The binder, a nanobody, covers a mostly helical surface of a putative membrane protein from Cereibacter, together with an adjoining loop. Methionines and isoleucines give this surface its hydrophobic patches, and acidic and basic side chains lie among them.

Target: MTMIRTLTAAATAATLLATAGWSQQATTNDPADFAQMAGVSNMFEIESSRLVLDRQLDDVEVTDFARRMIEDHTMAGEQMMAAAAEEGVNVPTMLDDEHQAKLQQLQQAEGDAFGQAYIQAQVEAHEKAVTLFEGFSQQGQEGPLRNFAAETLPKLQEHEQSIRAIANQPAQ

Starting nanobody: EVQLQASGGGLVQAGGSLRLSCAASRSRIVIISWGWYRQAPGKQRELVASINILGRTNYPDSVKGRFAISRDNAENTVYLQMNSLKPEDTAVYYCNTKDFAKEEFWGQGTQVTVSS

Structure prediction before any mutation:
Amino acid sequence: MTMIRTLTAAATAATLLATAGWSQQATTNDPADFAQMAGVSNMFEIESSRLVLDRQLDDVEVTDFARRMIEDHTMAGEQMMAAAAEEGVNVPTMLDDEHQAKLQQLQQAEGDAFGQAYIQAQVEAHEKAVTLFEGFSQQGQEGPLRNFAAETLPKLQEHEQSIRAIANQPAQ
Amino acid sequence: EVQLQASGGGLVQAGGSLRLSCAASRSRIVIISWGWYRQAPGKQRELVASINILGRTNYPDSVKGRFAISRDNAENTVYLQMNSLKPEDTAVYYCNTKDFAKEEFWGQGTQVTVSS
Repeated sequence: MTMIRTLTAAATAATLLATAGWSQQATTNDPADFAQMAGVSNMFEIESSRLVLDRQLDDVEVTDFARRMIEDHTMAGEQMMAAAAEEGVNVPTMLDDEHQAKLQQLQQAEGDAFGQAYIQAQVEAHEKAVTLFEGFSQQGQEGPLRNFAAETLPKLQEHEQSIRAIANQPAQ
Repeated sequence: EVQLQASGGGLVQAGGSLRLSCAASRSRIVIISWGWYRQAPGKQRELVASINILGRTNYPDSVKGRFAISRDNAENTVYLQMNSLKPEDTAVYYCNTKDFAKEEFWGQGTQVTVSS
């Protein structure tokens, strides 16, 4: 009678969960993070729209949209500054590296490519802004900045609808 | 930190013209308005022209129709065209900029002297 010992090796699989590093800044609950993201985005809207006016494009709809962006985002910036001051939160007054690079890319575009690049940048910027403001207005820390986000969100949605309509038009 | 350099001042006869310029250093600060101010001896500094980011201008009555502000964004420069100059326009002229936080950045002054 020979007893055969079977060794069962239990391999414990250690699952390493690696978090993929990706730039996913859809929303935030923190007023300081909101002010940083919203402030830089707001300045990019103004500066990119100023480039449209400087180019003196023949496209009336794009030019009118750019004027509206400057007017509305200047007012929004002032309202954000007031709300942030009540909470002791700083709003940036300088573009960051990402938005400066986007602005430089727009500035380098020539002829008809500039108008297309501006429209694409505006669609992307307003899609992100609507997501950020909607999330913060619903789930952000209660206070003047959360109220500002809620009050401003409808205007950003109108901007997104307007630029998407322009993006769907045939080029002249 | 916007650094401003004003130039173009000098001596001119009454009825003459001068063009001031103010070049700004490159900055990531978003500027929403530009202004020209002047200060004569014994007087308070006063606005003589402003232009906002949309290109809208504003002038006090004392210079309206004689002075014109303009921008050249490619050169990062603002100008003041001064026509029909009077001895009363004699002053040190300053340019400034404002950002969203209403923070003001000032250039050094340039002397304008209008002789009778």

Every structure and binding outcome here is computed, not measured. Residues are numbered sequentially along each chain, not by an antibody scheme. Each step modifies the running best, initially the starting nanobody, and its substitutions are discarded unless stated otherwise.

## Step 1

R28I/L54Y/A101R alters all three CDRs. Binder R28 lies against target M94, L95, D97 and Q100, with a salt bridge to D97. Binder L54 touches target R67, I70 and E71, and binder A101 touches target M81.

The variant's predicted grip loosens sharply. It has no reliable pose, so losing the salt bridge is only one possible cause.

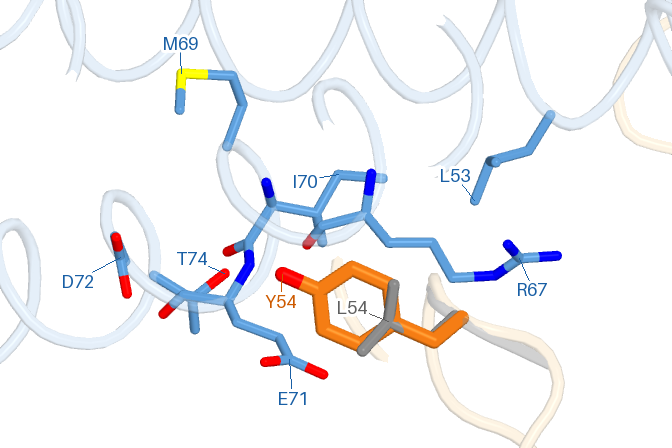
L54Y overlaid on the earlier pose near target R67, I70 and E71, with the old side chain gray, the new one orange and target residues blue. Throughout, dashed lines are the polar contacts of just the one model drawn; the discussion ignores those that don't recur across predictions.

## Step 2

R28Y/I29V/V30A stays within CDR1, where R28 pairs with target D97, I29 touches target M94, and V30 meets target M43 and E47.

After these substitutions, computed affinity is much lower. No dependable pose emerges. Removing a charge while shortening two hydrophobic side chains may leave CDR1 poorly anchored.

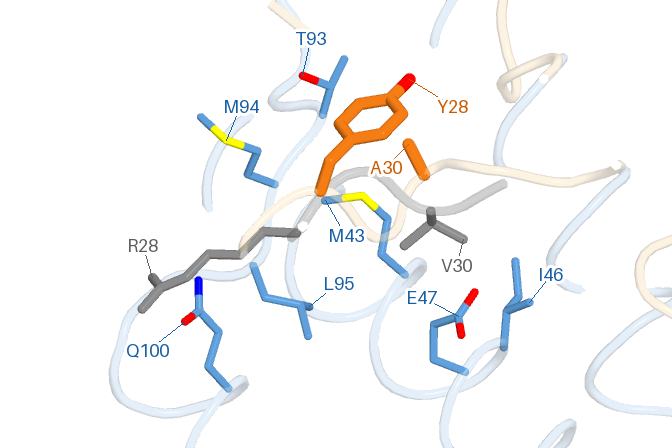
R28Y/V30A beside target M43, E47, M94 and L95.

## Step 3

In S27D/F100L/E103D, only CDR3's F100 has steady contacts to lose, with target M43, I46 and T74.

This variant's modelled binding is stronger than that of the running best, and all three substitutions carry forward. Binder L100 rests on target I46, T74 and M81, while binder V30 gains target I46. Leucine may fit this hydrophobic patch better than a rigid ring, though the aspartates, which make no steady contact, could contribute indirectly.

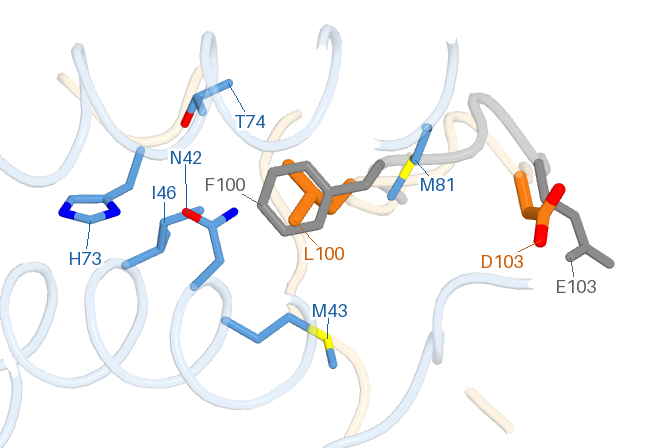
F100L/E103D with target M43, I46, T74 and M81.

## Step 4

R26N/R28H/L54I replaces binder R26, which has no steady partner, R28, which pairs with target D97, and L54, which lies on target R67, I70 and E71.

In the prediction, this looks like a far worse binder than the running best. Its placement is uncertain. Histidine, short and mostly neutral, probably cannot reproduce arginine's salt bridge.

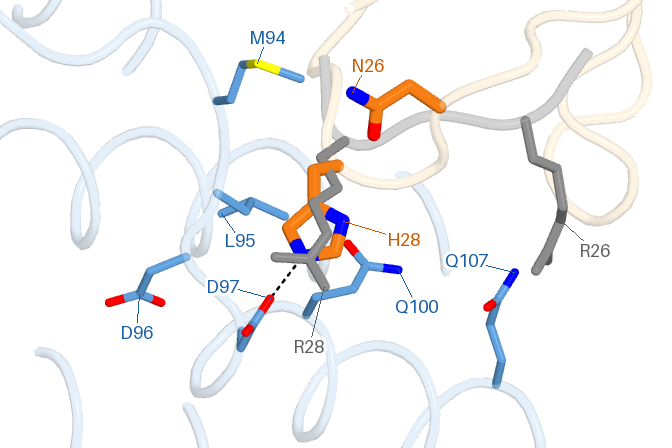
R26N/R28H with target M94, L95, D97 and Q100.

## Step 5

I29L/L54V/R56H changes binder I29, which grazes target T93 and M94, and two CDR2 contacts with target E71: L54's packing and R56's salt bridge.

Placed in the running best, the set seems strongly unfavorable to predicted binding. Binder L29 meets target T93, but binder V54 trades target R67 and E71 for L53 while retaining I70, and binder H56 has no steady partner. A weaker CDR2 hold plausibly explains the drop.

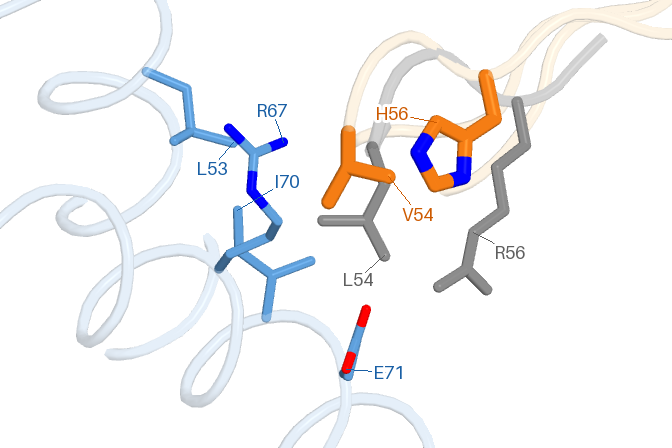
L54V/R56H with target L53, R67, I70 and E71.

## Step 6

I53R/L54R/A101V replaces binder I53, which rests on target R50, along with the leucine beside target R67 and the alanine on target M81.

This binder is expected to bind far less avidly than the running best. No trustworthy pose forms. Putting arginines beside the target's own arginines may cause repulsion.

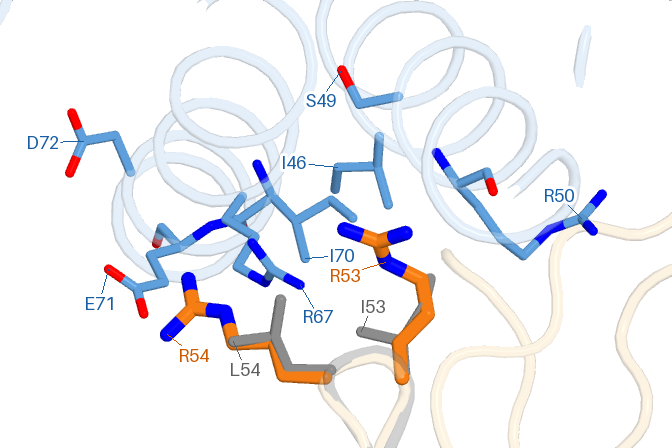
I53R/L54R overlaid on the earlier pose near target R50, R67 and E71.

## Step 7

R26Y/V30K/R56F changes the binder's noncontacting R26, its V30 on target M43, I46 and E47, and its R56, paired with target E71.

The modelled grip loosens greatly, leaving the pose unresolved. Although target E47 offers an opposite charge, lysine may be too long and polar for valine's partly hydrophobic site.

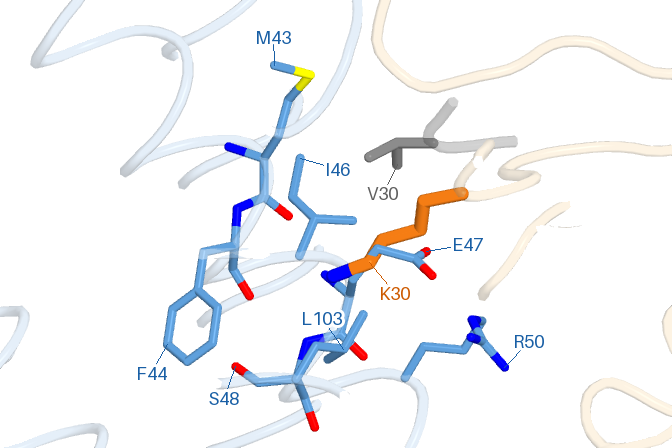
V30K overlaid on the earlier pose near target M43, I46 and E47.

## Step 8

I29V/V30T/L54V makes modest changes to side chains that respectively graze target M94, sit on target M43, I46 and E47, and span target R67, I70 and E71.

Afterward, predicted affinity is much lower. Binder V29 stays peripheral, and T30 keeps valine's partners while hydrogen bonding to target E47. However, binder V54 reaches only target I70, and binder R28 loses its packing against target D97. The new hydrogen bond apparently cannot offset the lost packing.

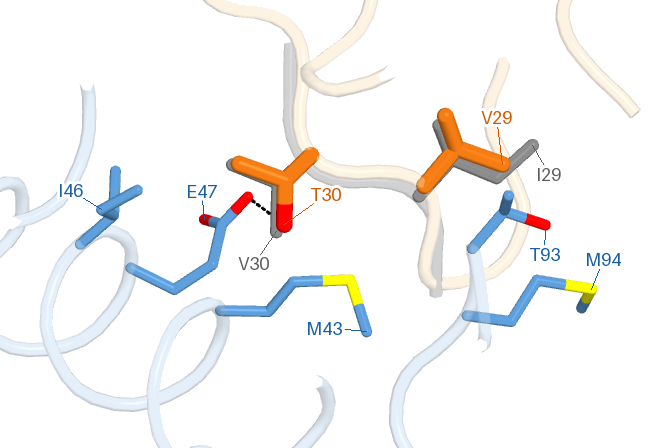
I29V/V30T with target M43, E47, T93 and M94.

## Step 9

R28H/V30I/I53L alters the binder's salt bridge to target D97, its valine against target M43, I46 and E47, and its isoleucine on target R50.

Computed binding for this variant is far weaker than that of the running best, with no credible pose. Losing arginine is the largest chemical change, but the two conservative swaps may also disturb the fit.

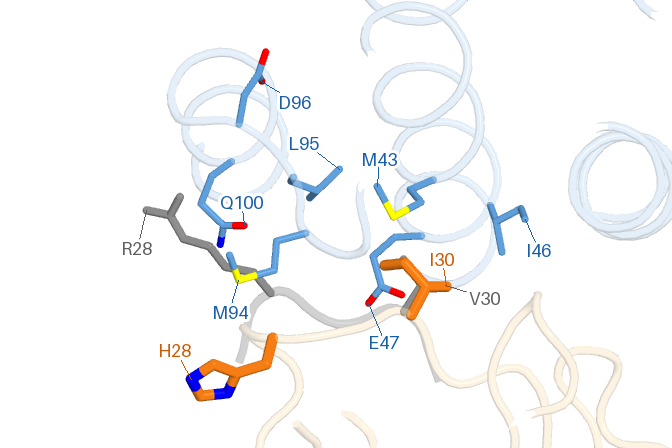
R28H/V30I with target M43, E47, M94 and L95.

## Step 10

R28N/I29L/R56K replaces the arginines paired with target D97 and E71, plus the isoleucine brushing target T93 and M94.

As modelled, the variant looks like a much worse binder than the running best. Its contacts cannot be assigned. Lysine preserves a positive charge whereas asparagine does not, making R28N the likelier cause.

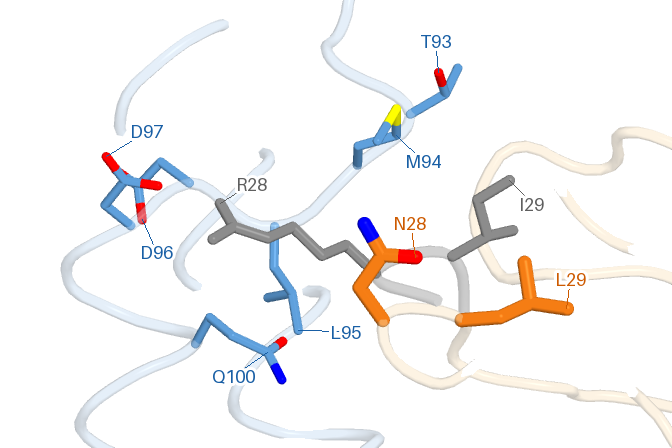
R28N/I29L overlaid on the earlier pose near target T93, M94 and D97.

## Step 11

R28T/V30T/L100F changes the CDR1 contacts with target D97 and E47, and restores phenylalanine where leucine meets target I46, T74 and M81.

In the running best, this combination seems highly unfavorable to computed binding. No pose is convincing. Binder T30 and F100 each appear in earlier designs with defined poses, so suspicion falls mainly on R28T.

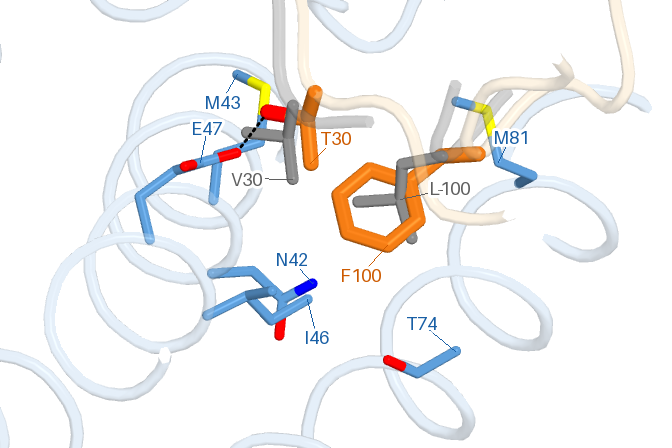
V30T/L100F with target M43, I46, E47, T74 and M81.

## Step 12

R28W/I29L/V30W rebuilds the CDR1 stretch that touches the target loop around M94 and the target helix around M43.

The resulting binder is predicted to bind much less avidly than the running best. It cannot be placed reliably. Tryptophan offers no salt bridge at binder position 28 and may overcrowd position 30.

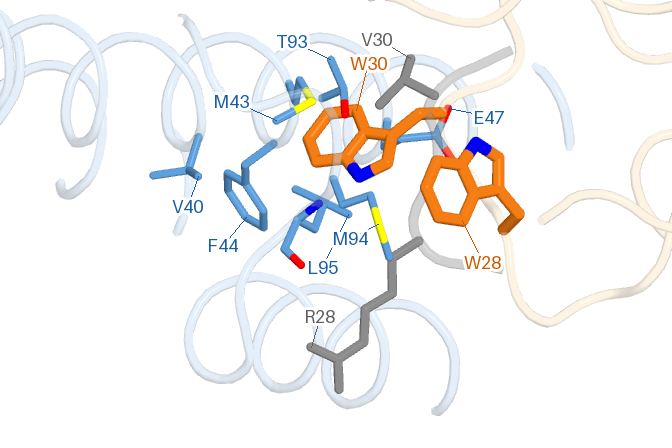
R28W/V30W overlaid on the earlier pose near target M43, E47 and M94.

## Step 13

R28Y/V30I/L54I replaces the arginine at target D97, the valine at target I46 and the leucine at target I70.

The computed grip loosens markedly, and no clear pose remains. Both isoleucines preserve hydrophobic character, pointing again to the missing arginine, although their altered shapes may matter too.

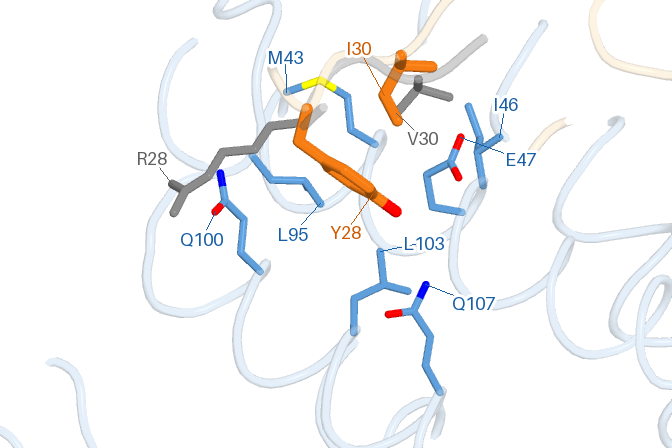
R28Y/V30I with target M43, I46, L95 and Q100.

## Step 14

I29Q/L54Y/L100N introduces polar groups where the binder skims target T93 and M94, covers target R67, I70 and E71, and meets target I46, T74 and M81.

After this change, predicted affinity is about the same, so the running best stands. The pose differs, however. Binder Y54 occupies the patch of target M43, I46, T74 and M81 and hydrogen bonds to the target G77 backbone. Binder N100 moves to target N90 and V91, while binder Q29 makes a backbone hydrogen bond with target T93. Tyrosine may compensate by covering the patch that binder L100 vacates.

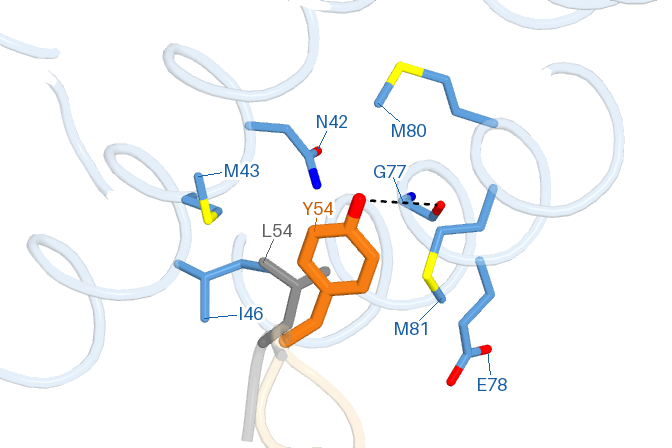
L54Y near target M43, I46, G77 and M81, with the old binder overlaid on the new pose.

## Step 15

R26Y/S33A/D99G changes CDR1 and CDR3 residues that have no steady contact with the target.

Predicted binding for this variant is stronger than that of the running best, and all three substitutions carry forward. The new residues also lack steady partners, so their contacts do not explain the gain. An effect on loop shape is possible.

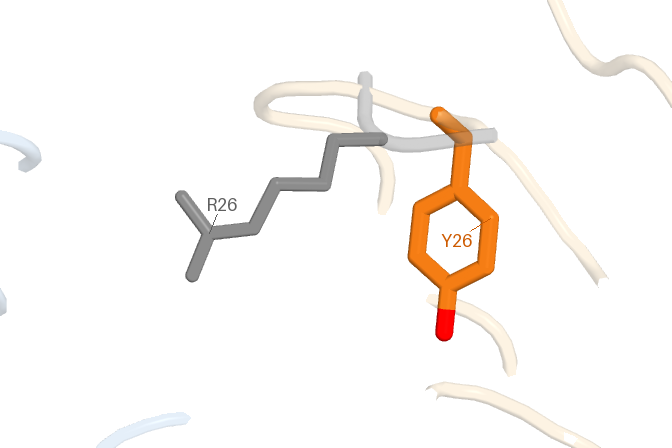
R26Y with the old binder overlaid on the new pose and no target residue close enough to draw.

## Step 16

R28V/V30H/L100V replaces binder R28, bonded to target D97 and the L95 backbone, binder V30 on target M43, I46 and E47, and binder L100, now on target I46 and T74.

By the prediction, this binder should bind far less avidly than the running best. Its pose is indeterminate, plausibly because three contact points are disturbed together.

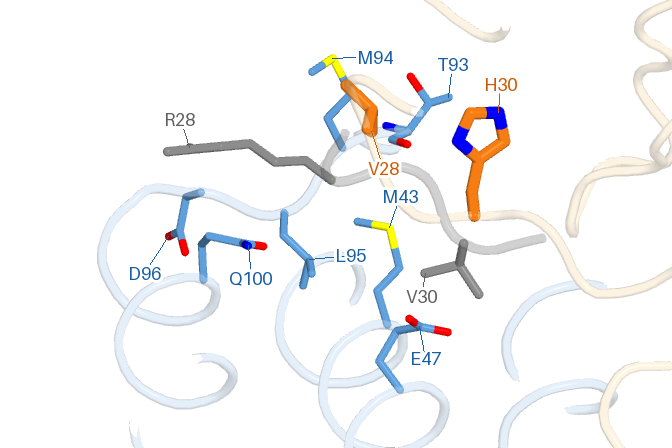
R28V/V30H overlaid on the earlier pose near target M43, E47, M94 and L95.

## What the predictions favor

The overall best comes from step 15 and carries R26Y/S27D/S33A/D99G/F100L/E103D. Its predicted binding is far stronger than the starting nanobody's, and its interface is modelled with confidence.

Final nanobody: EVQLQASGGGLVQAGGSLRLSCAASYDRIVIIAWGWYRQAPGKQRELVASINILGRTNYPDSVKGRFAISRDNAENTVYLQMNSLKPEDTAVYYCNTKGLAKDEFWGQGTQVTVSS

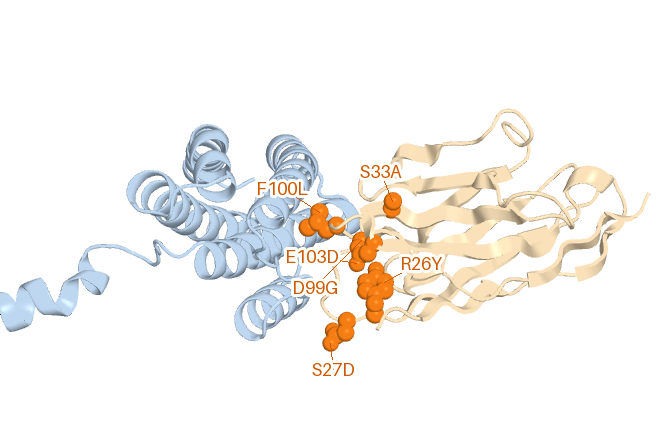
The final complex, with the target pale blue, the binder pale orange and side chains that differ from the start as orange spheres.

In CDR1, the predictions favor arginine at position 28, pairing with target D97 and hydrogen bonding to the target L95 backbone, and a compact valine at 30 against target M43, I46 and E47. Every variant replacing either fares far worse, although no substitution is tested alone.

In CDR2, they favor aliphatic side chains: I53 against target R50, and L54 spanning target R67, I70 and E71. Binder R56 is retained, but its salt bridge is not among the final contacts. Framework N73 hydrogen bonds to target D54. In CDR3, the favored arrangement has hydrophobic L100 on target I46 and T74, small A101 on target M81, and K102 against target E78.

The predictions argue against combinations that remove binder R28, put bulk or charge at position 30, shorten L54, or set arginines opposite target R50 and R67. The modelled gains come with those contacts preserved, leucine at binder position 100, and changes at nearby loop positions that lack steady target contact.